# Designing a minibinder against a bacterial MerR family transcriptional regulator

Target sequence: MTRELTIQQVAEATGLSVHALRYYEKVGLLAPIQRAANGHRRYSVEDVAWLEFLVRLRTTGMSIQQVLAFANLVRENPHDVRERRLLLEAHRDKVKQNLEELAHHLQVIELKIEHYQELEAKGESDRNCIFWNDYLKQALESEA

Starting binder: SEEFLDAVSESAYEVFVALLKLGLNQEANELFDGVTQANWDDPDDIDRLIALIERLQEVIAENQ

Here is the predicted structure of the unmutated complex.
């Protein structure tokens, strides 16, 4: 049994505005949406799941060109999933790299927090201790 | 009004297609995000979106 959803219900489910939903359809990221007898758009649960997936791809940094290419692969080649998989694998690798880089940035922030905690305990200012680059070098050398 | 917002959306679409045709991918990403992340009930967001569209129209003109 297929549930039909209004554009407002889809907006609530996906977190997208009504204008964003219309734009997704307009640029070709959705198949043309069926309309009820009164002319209002009718969305399926499958449409919502597809939208949520595309939003995840965008949120994790996939370019709109790549998202459009992915959508075209699904539409144009329904029986061949190899290219879809390869595209998602490349994106996964980029996301993993970004997570690793962010973890490194967090580590630097943690060292800076620790440095300021030490200054507070000693009653010293950042100006009076060392340049922040020198502190970073010393901290990283002691941990290695 | 609804007619005004529809015109903004249509203009954004035309600019988006042009950006893709010219291979201006960063600009196409910026516009897509501008349209889909804007609060369309907020006049300030709509003004910012219009300014973005106009700026990208100039970029298109410079690349033709």
């Amino acid at each position: 049994m297929t549930r039909e959803l209004t554009i407002q219900q889809v907006a609530e489910a996906t977190g997208l505005s009504v204008h964003a939903l219309r734009y997704y359809e307009k640029v070709g990221l959705l198949a043309p949406i069926q309309r009820a007898a009164n002319g209002h758009r009718r969305y399926s649960v499958e449409d919502v799941a597809w939208l949520e997936f595309l939003v995840r791809l965008r949120t994790t940094g996939m370019s709109i060109q790549q998202v459009l290419a992915f959508a075209n692969l699904v539409r144009e080649n329904p029986h061949d999933v190899r290219e879809r998989r390869l595209l998602l694998e490349a994106h996964r690798d980029k996301v993993k790299q970004n997570l690793e880089e962010l973890a490194h940035h967090l580590q630097v922030i943690e060292l800076k927090i620790e440095h300021y905690q030490e200054l507070e305990a000693k009653g010293e200012s950042d100006r009076n201790c060392i340049f922040w680059n020198d502190y970073l070098k010393q901290a990283l050398e002691s941990e290695a | 009004s609804e007619e005004f917002l529809d015109a903004v959306s249509e203009s954004a679409y035309e600019v988006f297609v042009a950006l893709l045709k010219l291979g201006l991918n960063q600009e196409a990403n910026e516009l897509f995000d501008g349209v889909t992340q804007a609060n369309w009930d907020d006049p300030d967001d709509i003004d910012r979106l219009i300014a973005l569209i106009e700026r990208l129209q100039e970029v298109i003109a410079e690349n033709q």

Nothing here was measured: every structure and every effect on binding is a model's prediction.

## Facing the target's Arg22, Tyr24 and Arg58

Problem: What does the mutation S9E, on the binder's first helix, do to the starting design?

Solution: Predicted affinity rises sharply. Ser9 only grazes the target's Tyr23, whereas Glu9 hydrogen-bonds to His19 and lies against Arg22, forming a salt bridge. The binder's Asp6 also pairs with Arg22, and its Ala12 settles against Tyr23. A long, acidic side chain seems to suit this basic patch, and S9E is kept.

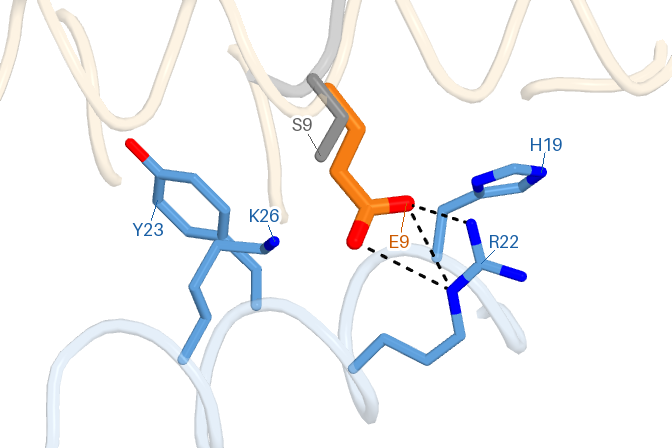
S9E with the target's His19, Arg22, Tyr23 and Lys26; the old side chain is gray, the new one orange and target residues blue. Each close-up shows one of several predicted models, with close polar atoms joined by dashes; the text follows the consensus of the predictions, so the two can differ.

Problem: On the second helix, does T36S help or hurt?

Solution: It is predicted to impair binding. Thr36 rests on the target's Ala20 and Tyr24, which serine scarcely reaches. The missing methyl group probably supplies that packing, so threonine stays.

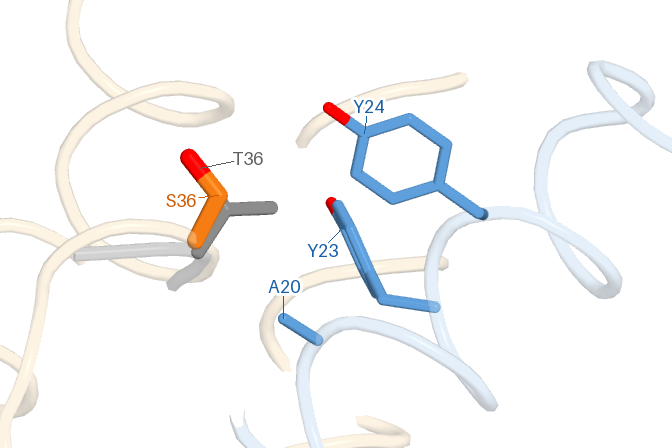
T36S beside the target's Ala20, Tyr23 and Tyr24.

Problem: What follows when N29D turns a second-helix amide into an acid?

Solution: The modelled interface improves. Asp29 makes a salt bridge with the target's Arg58 where Asn29 made a hydrogen bond. It keeps the contact with Ser63 and the hydrogen bond to Ile64's backbone, but gives up a bond to Gln65 and packing on Ile64. The charge pairing apparently outweighs these losses, and the best design so far becomes S9E/N29D.

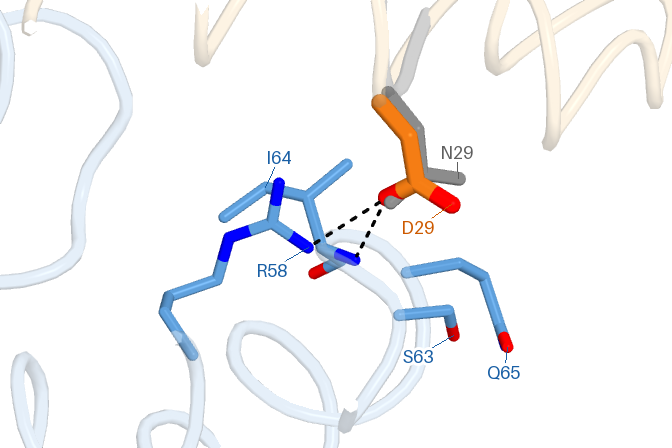
N29D among the target's Arg58, Ser63, Ile64 and Gln65.

## Near the target's Tyr23 and Gln65

Problem: How does A12D, on the first helix, fare?

Solution: This candidate comes out behind in the prediction. Asp12 still lies against the target's Tyr23 but lacks Ala12's backbone hydrogen bond to it. Although the binder's Thr36 gains contact with Tyr23, Asp6 and Glu9 both lose their salt bridges to Arg22. A charge pressed against the aromatic ring may unsettle the helix's fit. Alanine remains.

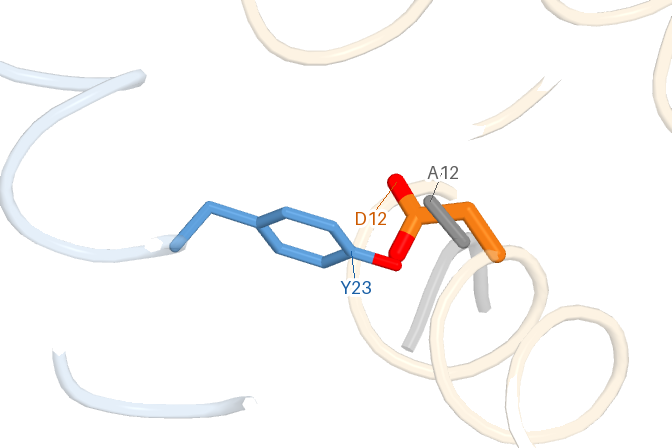
A12D next to the target's Tyr23.

Problem: Does N25T, on the second helix, make a difference?

Solution: Predicted affinity is essentially unchanged. In the best design so far, Asn25 leans on the target's Gln65, and Thr25 hydrogen-bonds to it instead. The exchange appears roughly even and is not adopted.

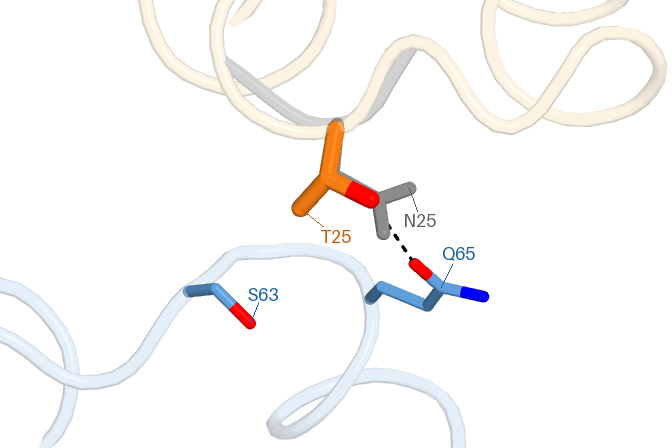
N25T with the target's Ser63 and Gln65.

## The binder's second helix at positions 35 and 36

Problem: What happens when T36F introduces an aromatic ring?

Solution: The modelled interface deteriorates badly. Phe36 keeps threonine's contact with the target's Tyr24 but leaves Ala20 for Leu16 and Val55, and the binder's Tyr13 loses a backbone hydrogen bond to Tyr23. The ring's bulk may shift the binder enough to cancel any gain from its new neighbors. The mutation is dropped.

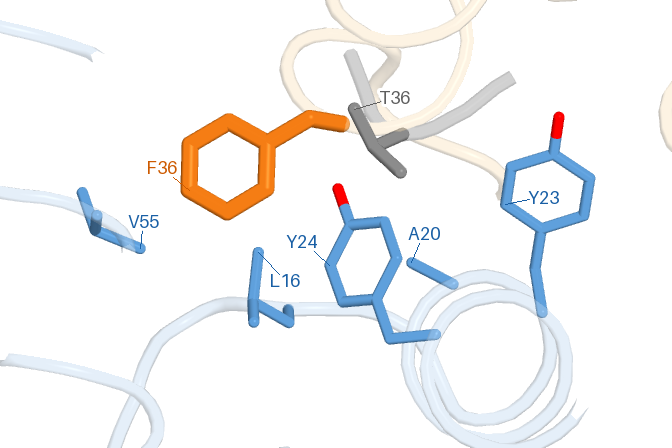
T36F among the target's Leu16, Ala20, Tyr23, Tyr24 and Val55.

Problem: And a ring one position earlier, with V35Y?

Solution: V35Y is predicted to improve binding. Val35 touches only the target's Tyr23, while Tyr35 spans both Tyr23 and His19. The broader aromatic contact seems to repay two losses: the binder's Glu9 no longer packs against Arg22, and its Tyr13 gives up the backbone bond to Tyr23. The best design so far is now S9E/N29D/V35Y.

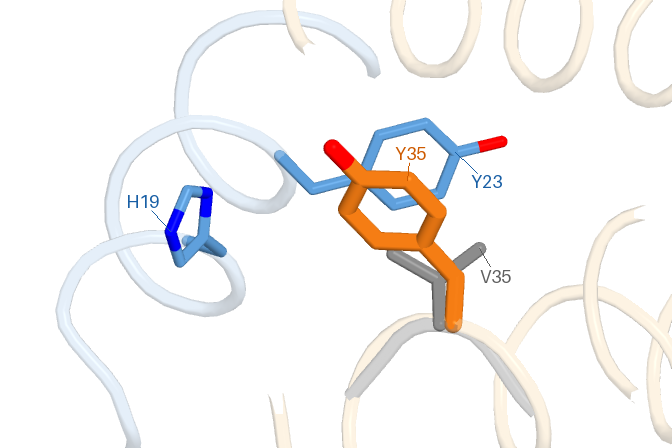
V35Y beside the target's His19 and Tyr23.

Problem: How does histidine compare at that position, in Y35H?

Solution: Predicted affinity falls steeply. His35 keeps the target's Tyr23 but loses His19. The binder's Ala12 also loses both its packing and its hydrogen bond with Tyr23, although Glu9 gains a bond to His19 and Tyr13 a contact with Tyr23. The smaller, more polar ring probably covers this surface poorly, so Tyr35 stays.

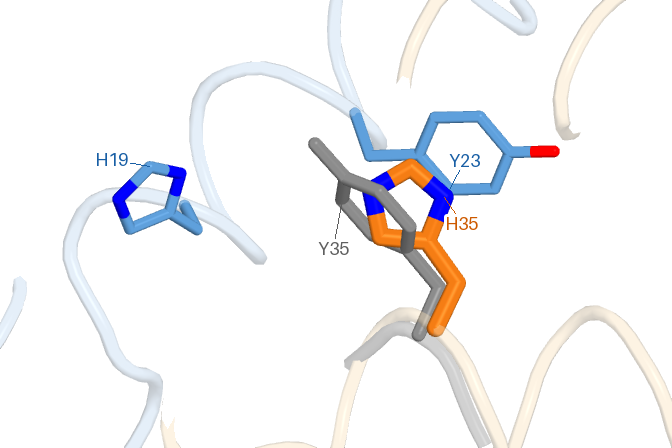
Y35H with the target's His19 and Tyr23.

Problem: What is the effect of T36L?

Solution: It comes out far behind in the prediction and is discarded. Leu36 meets the target's Ala20 and Tyr24 just as threonine does, and the only loss is the binder's Ala12 packing on Tyr23. The contacts hardly explain so large a drop; leucine may be the wrong shape for the space.

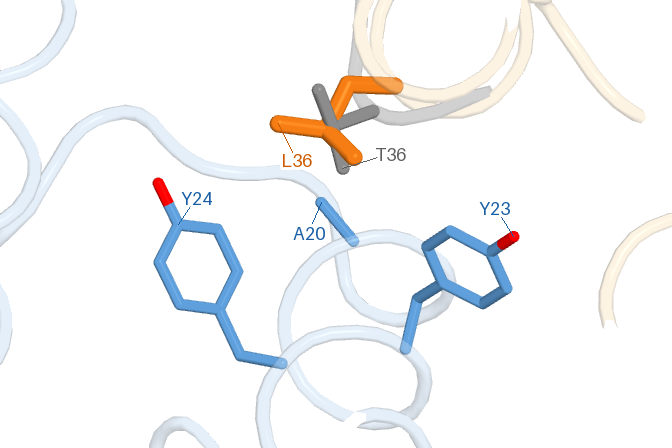
T36L near the target's Ala20, Tyr23 and Tyr24.

Problem: Where does T36A leave the design?

Solution: It is predicted to impair binding severely. Ala36 merely brushes the target's Ser17 and Ala20 and loses Tyr24. The binder's Glu9 gains a hydrogen bond to His19, but Ala12 stops packing on Tyr23. Since smaller and larger replacements both fall short, the site seems to need threonine's size and branched shape, and Thr36 is retained.

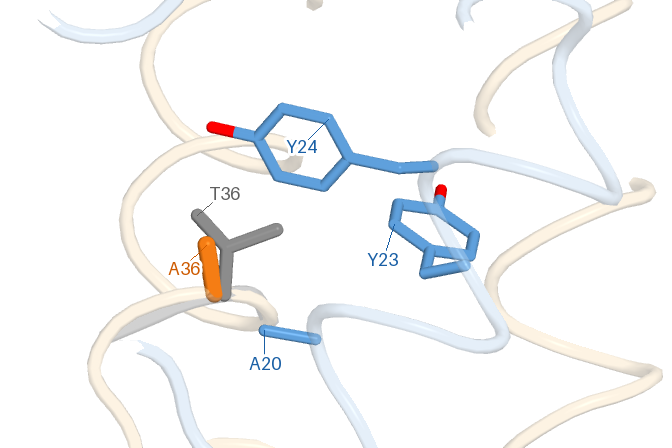
T36A near the target's Ala20, Tyr23 and Tyr24.

## The target's Lys26, Val27 and the stretch from Arg58 to Leu68

Problem: F16Y adds a hydroxyl to a first-helix ring; how does it fare?

Solution: Predicted affinity falls. Phe16 sits against the target's Val27, Ile64 and Leu68, and Tyr16 keeps only the first two. The binder's Leu20 also leaves Gln65, while Glu9 gains a salt bridge to Lys26 and Asn25 a hydrogen bond to Gln65. A hydroxyl is plausibly unwelcome in this greasy patch, so phenylalanine stays.

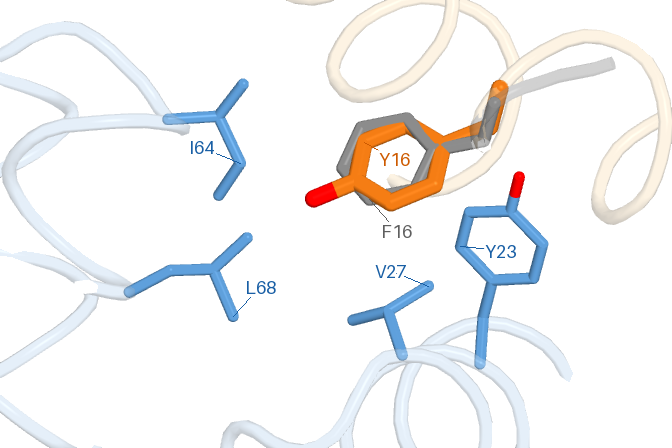
F16Y among the target's Tyr23, Val27, Ile64 and Leu68.

Problem: What comes of making position 25 nonpolar with N25L?

Solution: The candidate comes out level in the prediction. Leu25 rests on the target's Gln65 as asparagine does, though the binder's Leu20 loses its contact there. Position 25 appears tolerant, and Asn25 is left in place.

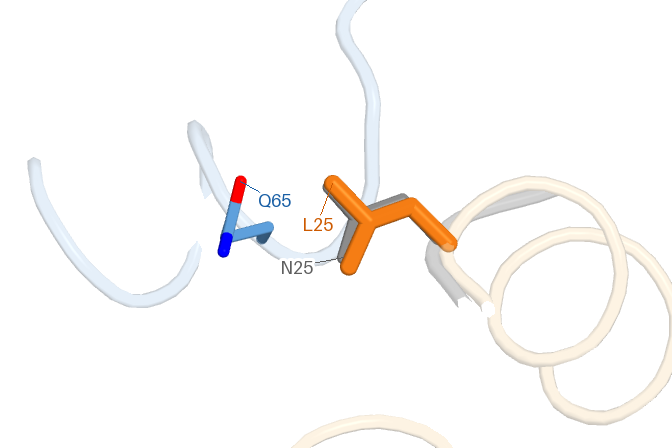
N25L beside the target's Gln65.

Problem: How does Y13K, on the first helix, affect the design?

Solution: The modelled interface deteriorates. Tyr13 lies across the target's Lys26 and Val27, but Lys13 reaches only Lys26. Losing a hydrophobic contact and placing like charges together probably both cost something. Tyr13 is kept.

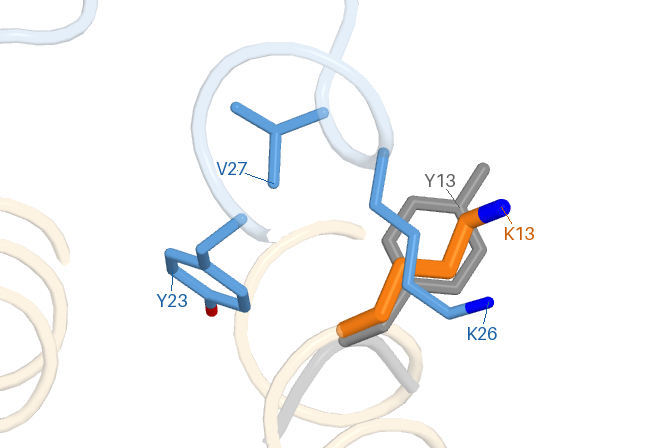
Y13K with the target's Tyr23, Lys26 and Val27.

Problem: What does D29Y do?

Solution: Predicted affinity drops heavily, and the mutation is rejected. The model cannot place this candidate with confidence, so its contacts are unknown. Tyrosine cannot reproduce Asp29's salt bridge to the target's Arg58, and it may be too bulky to fit beside Ser63 and the Ile64 backbone.

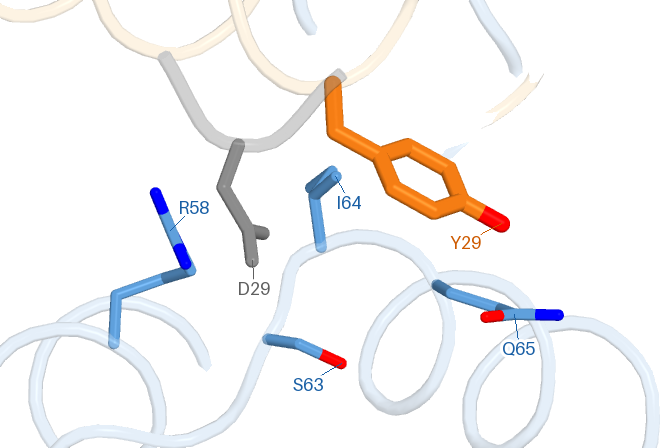
D29Y with the target's Arg58, Ser63, Ile64 and Gln65.

Problem: How does arginine do at position 13, in Y13R?

Solution: It comes out far behind the best design so far in the prediction. Like lysine, Arg13 touches the target's Lys26 and loses tyrosine's contact with Val27, again suggesting that a positive charge is a poor substitute for the ring. The contacts do not show why arginine costs more. Tyrosine remains.

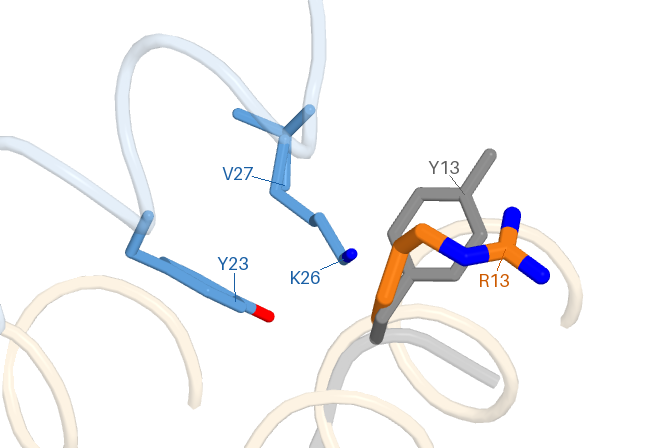
Y13R with the target's Tyr23, Lys26 and Val27.

Problem: What if F16M replaces the ring with a flexible chain?

Solution: Predicted binding holds about steady. Met16 keeps the target's Ile64 but loses Val27 and Leu68, so the contacts do not explain the tie. With the tyrosine result, this suggests that staying nonpolar matters more here than touching all three. Phe16 is retained.

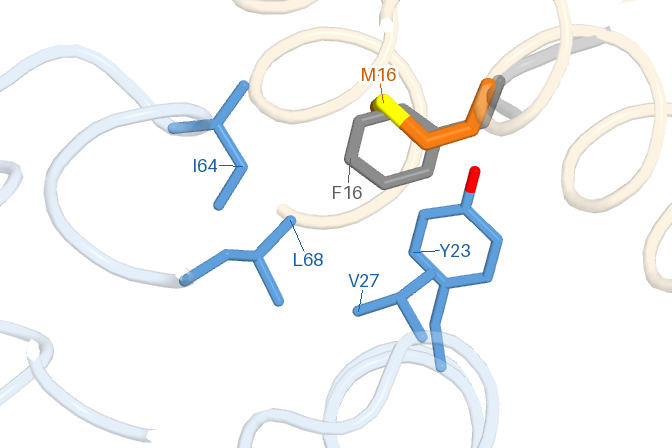
F16M among the target's Tyr23, Val27, Ile64 and Leu68.

## The whole interface

The best design overall carries S9E/N29D/V35Y. It comes out far ahead of the start in the prediction, and its interface is modelled with confidence.

Final binder: SEEFLDAVEESAYEVFVALLKLGLNQEADELFDGYTQANWDDPDDIDRLIALIERLQEVIAENQ

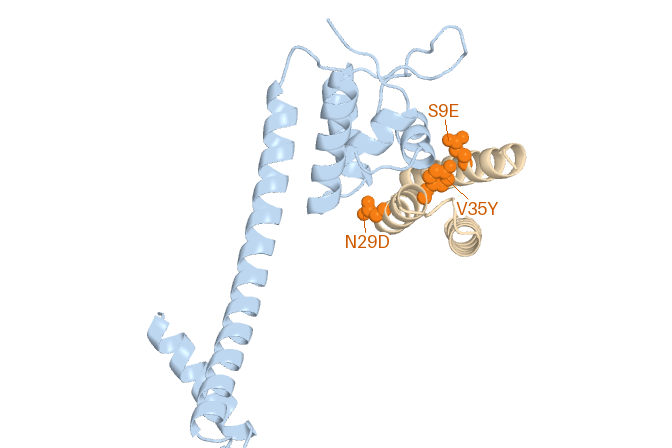
The final complex, with the target pale blue, the binder pale orange and side chains that differ from the start as orange spheres.

The predictions favor acidic binder residues opposite the target's basic ones: Asp6 and Glu9 at Arg22, Glu10 at Lys26, and Asp29 and Asp33 at Arg58. Among these, only positions 9 and 29 were varied.

They also favor closely fitted packing. The binder's Tyr13 covers Lys26 and Val27, Tyr35 bridges His19 and Tyr23, and a small, neutral Ala12 sits against Tyr23. Position 36 prefers threonine against Ala20 and Tyr24, and position 16 a nonpolar phenylalanine or methionine near Ile64. The binder's Phe32, which meets Tyr23, Tyr24, Leu29, Arg58 and Ile64, looks central but is untested, while position 25 accepts asparagine, threonine or leucine.

On the binder, the predictions argue against aspartate at 12, positive charge at 13, tyrosine at 16 or 29, histidine at 35, and either shrinking or enlarging Thr36.